Sequence edits in a minibinder against a Nocardioides PqqD family protein

The target is a PqqD family protein from Nocardioides.

Target sequence: MSWETGVIQRQPGVVEAPFDEVLVVLNEDLDYLGLDEVGQRIWEILDEPRTLDAVVGTLLDEYDVERADCERDVTAFLDALAEHKLVARA

Starting binder sequence: QSLSIKNLKNATLEEKAFVLYILARIIEEYLERLREGKGSSSFYVSKKFLERFIEIAEEIAKEIDDLEEFARLVAKAAKRLKVIGVPLRRRKQ

Folding the sequences together gives this model.
Amino acid sequence: MSWETGVIQRQPGVVEAPFDEVLVVLNEDLDYLGLDEVGQRIWEILDEPRTLDAVVGTLLDEYDVERADCERDVTAFLDALAEHKLVARA
Amino acid sequence: QSLSIKNLKNATLEEKAFVLYILARIIEEYLERLREGKGSSSFYVSKKFLERFIEIAEEIAKEIDDLEEFARLVAKAAKRLKVIGVPLRRRKQ
């Protein structure tokens, strides 16, 4: 899925709960994933719909990473979330 | 292949126990918000959520004898939880 156009948003009805050091995010069909620390930060950024550039820009301010590497890794992360119907492009 | 519980009838007992536990944690967070006076629109617990919680709890009650067995199933499923993220290091201060 291409995330370079439009906005990224959480699917309606997705809920979350802490479990140990991870955040479990779960959709209305009970499909779920655990998110590690950076995954939790991206999820927090998506509290409102965001463009890919906005998500990546926020991460570049907070983490020691090159833009191209960040974009690739965030894209793969978003693909995994979308596969579990946790996010979509609007 | 996803290890999610897309089809409740095909989910393992461990997966059902894990989801039931997570749903209970979600209810706990909702109660915490109510005690703090934060009936925020950003946190929503639907009738559909309650229906799914009851359904899973009934299935669990048919299959296990006590809460110790339930806890063991949750712990077993937790070891199989798929955790994803992005491998980044925070900027130094």

All structures are predicted, and every effect on binding is computed from them rather than measured.

1. Carrying S4N and L88I, the binder is essentially unchanged in predicted binding relative to the reference, the best design so far (here the starting sequence). In the binder's first helix, Ser4 hydrogen-bonds to target Asp31, whereas Asn4 only grazes it. In the C-terminal loop, Ile88 meets the same target residues as leucine, Val38, Tyr63 and Val65, suggesting that this hydrophobic patch accepts either shape. The reference stays.

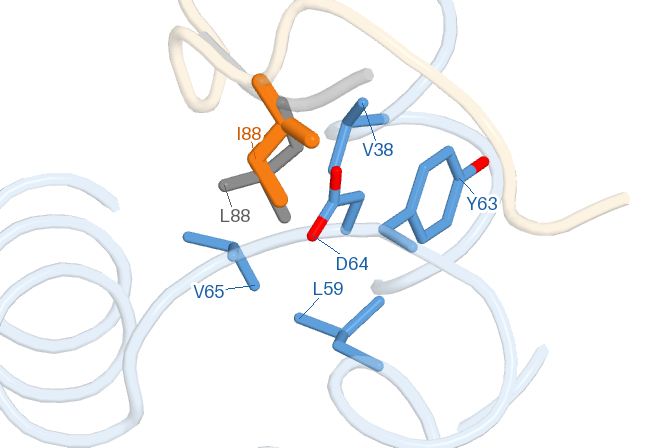
L88I beside target Val38, Tyr63 and Val65, with the old side chain gray, the new one orange and target residues blue. Only one of the repeated predictions is pictured each time, with dashes for its possible hydrogen bonds; some don't hold up in repeat predictions, and the text doesn't count them.

2. The variant bearing V83K, R89H and R91V is predicted to engage the target less tightly than the reference does. All three edits lie in the C-terminal loop. Lys83 keeps valine's contact with target Val22 but loses Gly34 and Asp36, and His89 lacks the backbone hydrogen bond to target Asp64. Val91 still touches target Tyr63 but gives up arginine's hydrogen bonds to the backbone of Leu60, Glu62 and Tyr63. The loop appears less well anchored, though no single edit can be blamed.

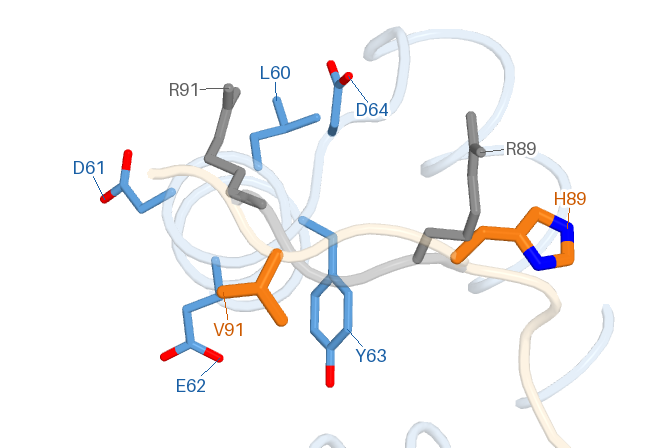
R91V and R89H beside target residues Leu60 to Asp64.

3. The computed result for F18T with R25F is a large loss. In the reference's second helix, Phe18 rests against target Phe19 and Tyr32, and Arg25 hydrogen-bonds to the backbone of target Pro18. The variant cannot be placed reliably on the target, so its contacts are unknown. Losing an aromatic surface or a side-chain hydrogen-bond donor could each contribute.

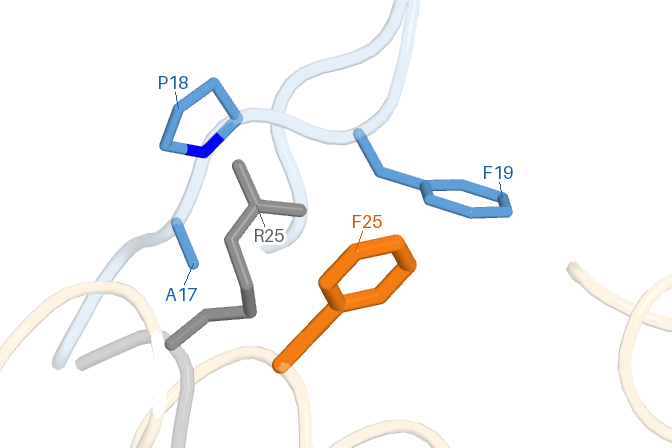
R25F near target Ala17, Pro18 and Phe19.

4. With V83P, I84V and L88F, predicted binding is about that of the reference. Pro83 retains target Val22 and Asp36 but not Gly34. Val84 keeps the backbone hydrogen bonds to target Gly34 and Asp36 and still touches Leu33 and Phe77, though it falls short of Leu35 and Leu81. The larger Phe88 reaches further, adding target Cys70, Asp73 and Val74. These changes may offset one another or may each matter little.

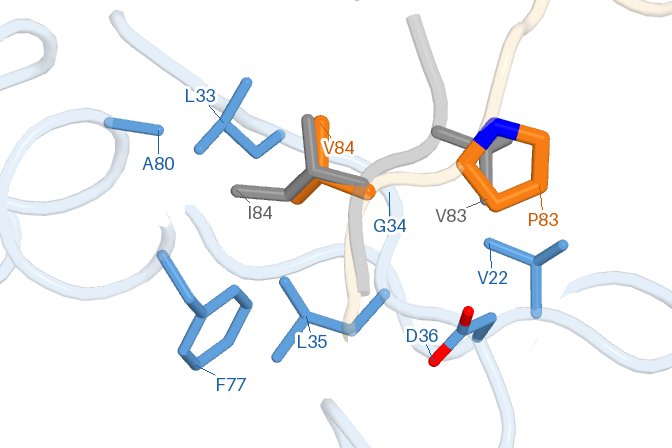
I84V and V83P among target Val22, Leu33 to Asp36, and Phe77.

5. The binder bearing L81V and K82R is expected to hold the target about as tightly as the reference does. At the start of the C-terminal loop, Val81 keeps leucine's contact with target Tyr32 and loses Gly34. Arg82, like lysine, lies against target Leu33 and pairs with the Gly34 backbone. It adds a hydrogen bond to target His84, without evident net benefit.

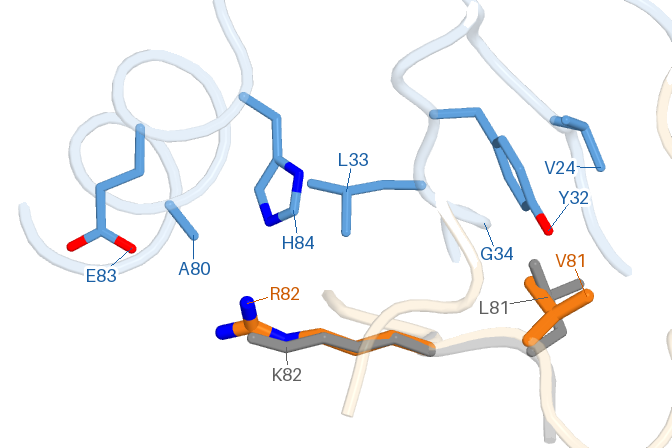
K82R and L81V near target Tyr32, Leu33, Gly34 and His84.

6. For L3N, L23M and K82A together, the prediction is a gain in binding. In the first helix, Leu3 only brushes target Tyr32, while Asn3 settles against it and forms a backbone hydrogen bond. In the second helix, Met23 keeps target Leu30 but loses Leu26. Ala82 gives up target Leu33 yet preserves the backbone pairing with Gly34, which evidently needs no long side chain. The contacts do not establish which edit helps. All three are carried forward in the new reference.

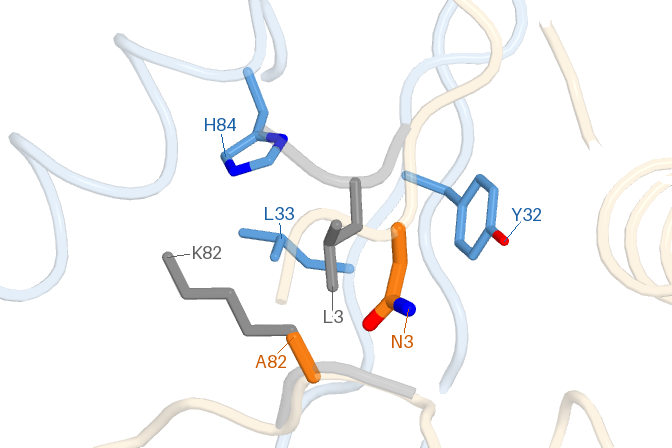
K82A and L3N near target Tyr32, Leu33 and His84.

7. Carrying S4A and R90P, the binder shows no clear change in predicted binding. Ala4 lacks serine's hydroxyl and leaves target Asp31. In the loop, Pro90 still touches target Tyr63 but loses arginine's hydrogen bond to it and the salt bridge to Glu62. The backbone bond from binder Asn3 to target Tyr32 also disappears. These polar interactions therefore seem dispensable, and the reference stays.

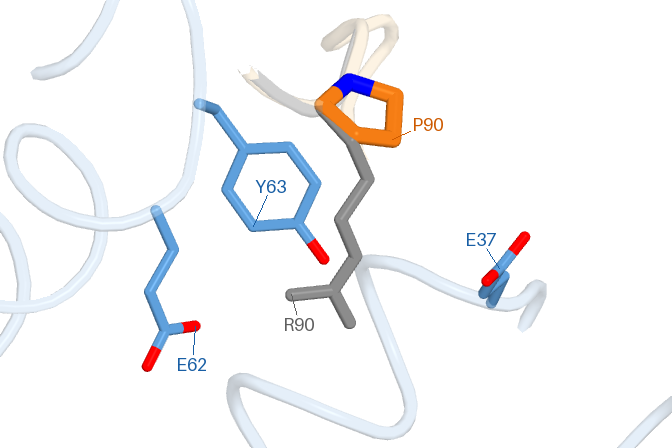
R90P beside target Glu37, Glu62 and Tyr63.

8. The variant with I84K and R90Y binds less tightly than the reference in the prediction. Ile84 sits among target Leu33, Leu35, Phe77 and Leu81. Lys84 keeps the backbone pairing but loses Leu35 and Leu81, gains Ala80, and brings a charge to a hydrophobic site. Tyr90 drops the salt bridge and hardly reaches target Tyr63, while binder residues 89 and 91 lose hydrogen bonds. Since proline is tolerated at 90, the lysine is a plausible cause, but tyrosine may also unsettle the loop.

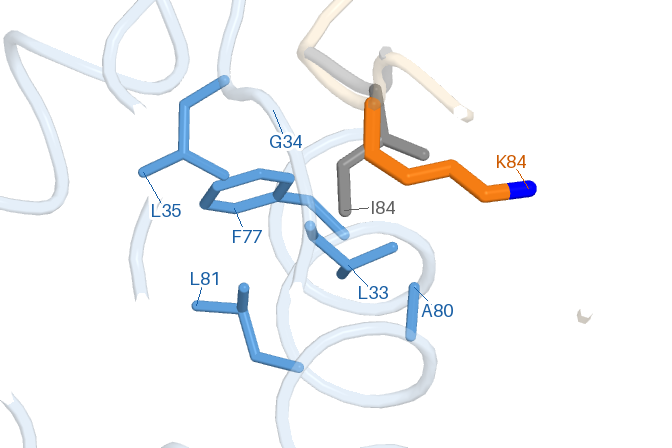
I84K among target Leu33, Leu35, Phe77, Ala80 and Leu81.

9. The modelled effect of L81A with V83I is a large loss of binding. Ala81 has no lasting target contact, whereas leucine covers target Tyr32 and Gly34. Ile83 retains target Val22 and Asp36 but loses Gly34. Variant 4 loses Gly34 at both positions without harm, so that contact alone is an unlikely explanation. Too little hydrophobic surface at 81, too much bulk at 83, or both may be responsible.

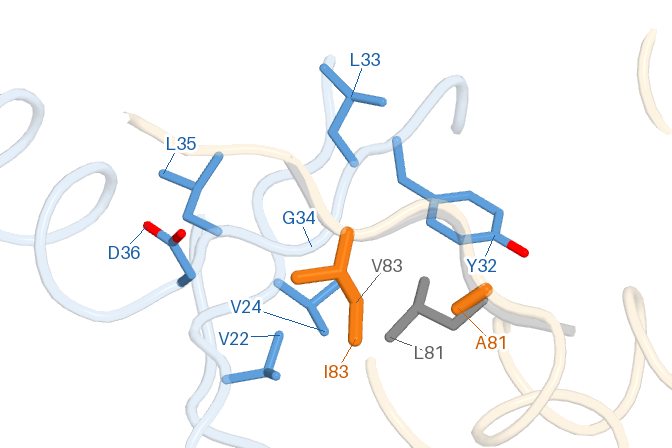
V83I and L81A near target Val22, Tyr32, Gly34 and Asp36.

10. Carrying N3L and V83F, the binder is strongly impaired in predicted binding. The restored Leu3 still hydrogen-bonds to target Tyr32 through the backbone but no longer packs against it. Phe83 touches only target Gly34, losing Val22 and Asp36. The ring may be too large for the space valine fills, although the reversal at position 3 could share in the loss.

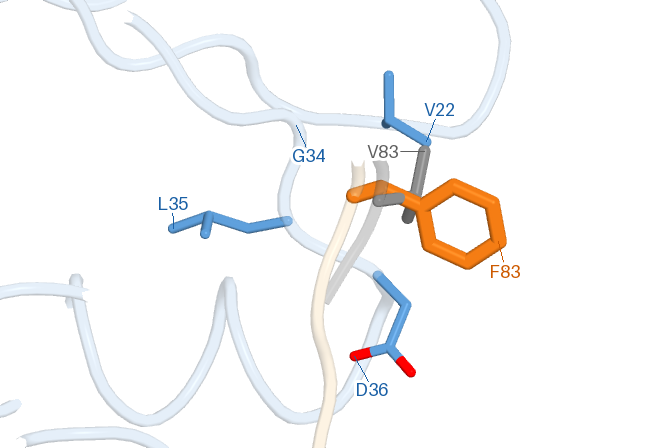
V83F beside target Val22, Gly34, Leu35 and Asp36.

11. The binder bearing S4T, R25K and L88I is predicted to engage the target about as tightly as the reference does. Thr4 loses the hydrogen bond to target Asp31, and Ile88 again reproduces leucine's contacts. Lys25 preserves arginine's hydrogen bond to the backbone of target Pro18, which suggests that either long, basic donor serves here.

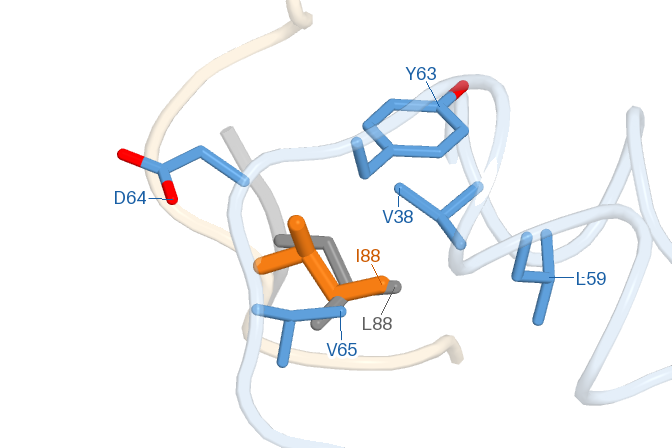
L88I near target Val38, Leu59, Tyr63 and Val65.

12. For P87S with R90K, the computed outcome is no appreciable change. Binder Pro87 only skims target Asp73, and serine makes no stable contact. Lys90 stays against target Tyr63 without the hydrogen bond, and its salt bridge goes to Glu37 instead of Glu62. A flexible cation can apparently use either glutamate.

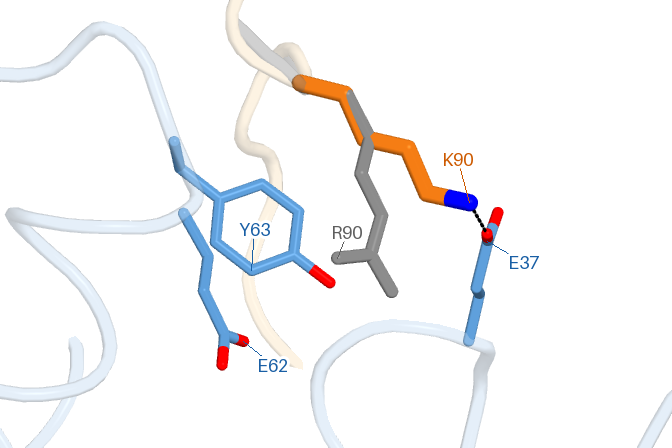
R90K with target Glu37, Glu62 and Tyr63.

13. With L81M and V83F, predicted binding falls far below that of the reference. Met81 keeps target Tyr32 and Gly34 and adds Val24, while Phe83 again loses Val22 and Asp36. Phenylalanine at 83 now accompanies a large loss with two different partner edits, making it the likelier cause, though it is not tested alone.

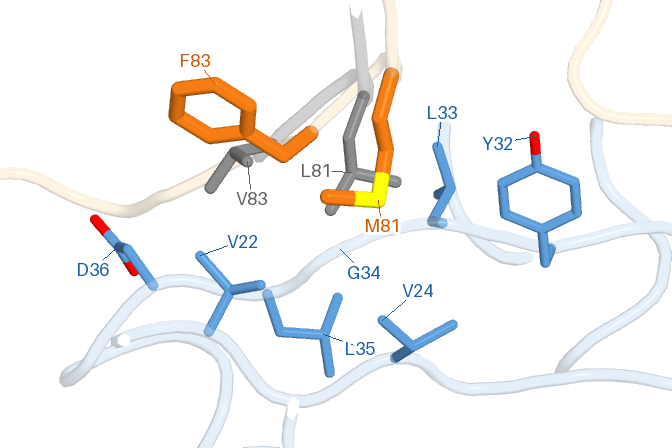
L81M and V83F near target Val22, Val24, Tyr32, Gly34 and Asp36.

14. The variant bearing S4N, L81R and R90K is expected to bind less tightly than the reference. Asn4 leaves target Asp31, and Lys90 again switches to target Glu37. Arg81 abandons target Tyr32 and Gly34 for Val22, and binder Asn3 also loses Tyr32. Because S4N and R90K each appear in neutral variants, the likeliest cause is the charged arginine in place of a hydrophobic leucine.

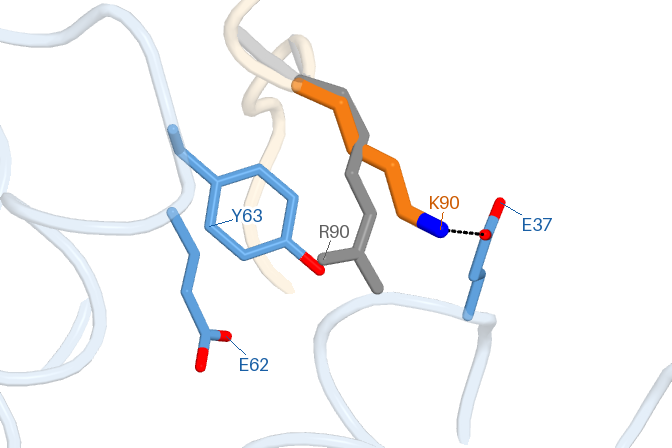
R90K near target Glu37, Glu62 and Tyr63.

15. The prediction for I60V with V86P is a gain in binding. Position 60, in the third helix, makes no sustained target contact with either side chain. In the loop, Pro86 meets the same target residues as valine, Val38, Ile42, Asp73 and Phe77, and binder Pro87 now rests on Asp73. Proline may stiffen the loop in its bound shape while keeping a nonpolar surface, but an indirect effect of Val60 cannot be excluded. Both edits are carried forward in the new reference.

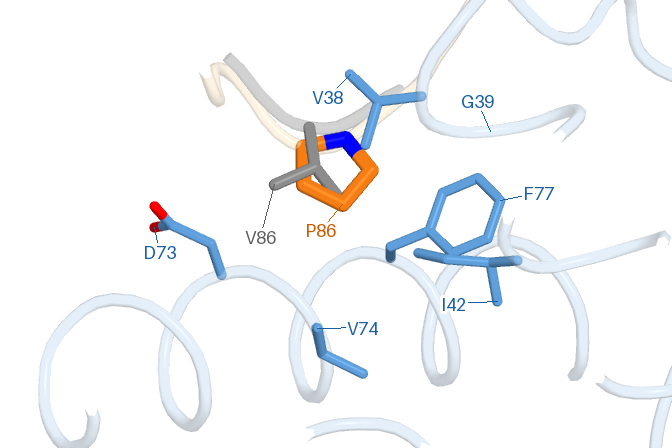
V86P among target Val38, Ile42, Asp73 and Phe77.

16. Carrying Q1S and S41P, the binder is about level with the reference in modelled binding. At the N-terminus, Ser1 just reaches target His84, where glutamine has no regular partner. Loop position 41 stays off the interface with either residue, consistent with the lack of effect. The reference stays.

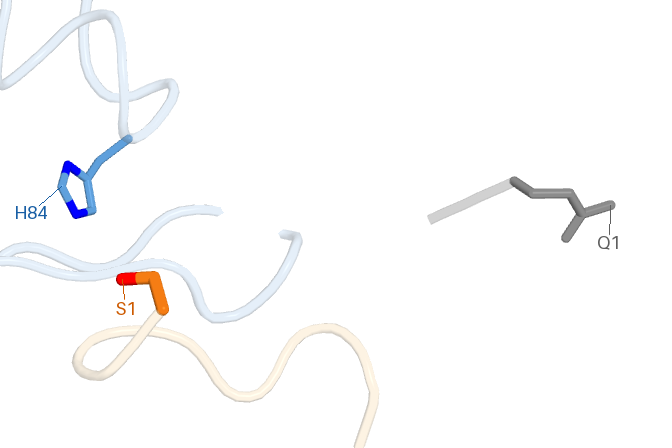
Q1S near target His84, with the old binder laid onto the new pose.

17. The binder bearing I22W and R91Y is predicted to engage the target far less tightly than the reference does. In the second helix, Trp22 keeps isoleucine's contacts with target Phe19 and Val24 and adds Ala17 and Pro18. Tyr91 retains arginine's hydrogen bonds and adds target Asp61. However, binder Phe18, Phe43 and Phe49 lose target Phe19, Glu16 and Leu26, respectively. The bulky indole may displace the helical face, and removing a positive charge beside acidic target residues may also cost.

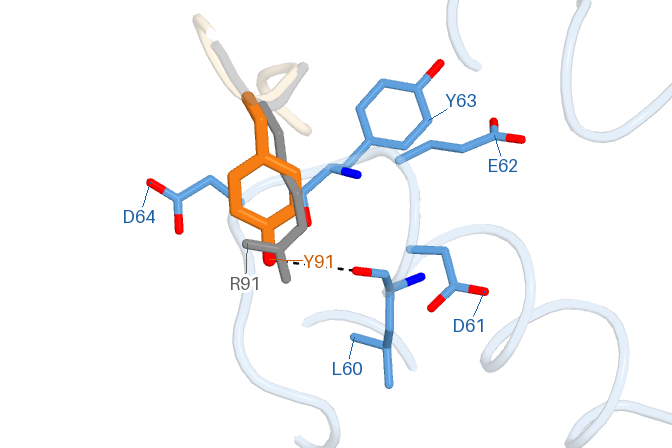
R91Y beside target residues Leu60 to Asp64.

18. For S4N, I84P and L88I, the computed result is a loss. Asn4 gains hydrogen bonds to target Asp31 and His84, where serine now makes only glancing contacts, and Ile88 gives up leucine's contact with target Leu59. Pro84 trades target Phe77 for Ala80 and loses the backbone hydrogen bonds to Gly34 and Asp36. Proline lacks an amide hydrogen and restricts the backbone. As the other two edits are tolerated together in variant 1, the broken pairing is the probable cause.

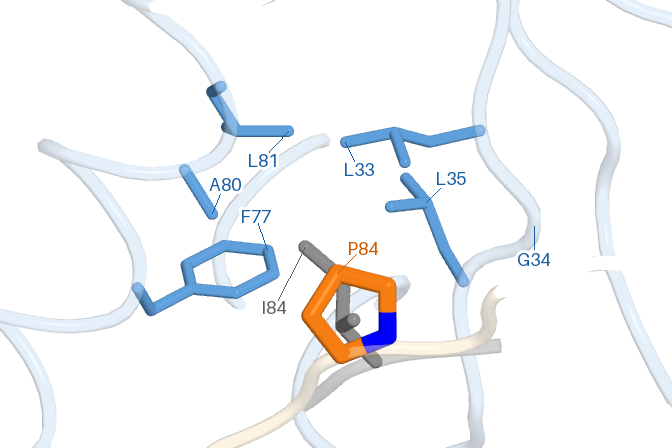
I84P near target Leu33, Gly34, Phe77 and Ala80.

The best design overall is variant 15, which carries L3N, L23M, I60V, K82A and V86P. Its predicted binding is far better than that of the starting binder, and its interface is modelled with confidence.

Final binder sequence: QSNSIKNLKNATLEEKAFVLYIMARIIEEYLERLREGKGSSSFYVSKKFLERFIEIAEEVAKEIDDLEEFARLVAKAAKRLAVIGPPLRRRKQ

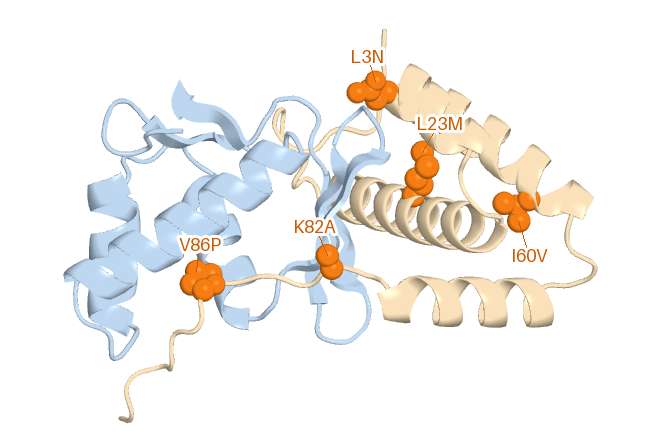
The final complex, with the target pale blue, the binder pale orange and side chains that differ from the start as orange spheres.

The predictions favor a binder that grips this target with a helical face and an extended loop. On the second helix, they favor aromatic Phe18 against target Phe19 and Tyr32, medium-sized aliphatic Ile22 against Phe19 and Val24, and arginine or lysine at 25 for the backbone of target Pro18.

In the loop, they favor backbone pairing of binder residues 82 and 84 with target Gly34 and Asp36. The preferred side chains are an aliphatic one larger than alanine at 81, compact valine or proline at 83, and isoleucine or valine at 84. Proline at 86 suits the patch around target Val38 and Phe77, while leucine, isoleucine or phenylalanine at 88 covers target Tyr63 and Val65. Arginine at 91 holds the target backbone from Leu60 to Tyr63. Binder positions 4, 82, 87 and 90 tolerate some variety.

The predictions disfavor bulk at 83, charge at 81, 83 or 84, proline at 84, and the pairs F18T with R25F and I22W with R91Y. Because every variant combines edits, these preferences for individual positions remain inferences.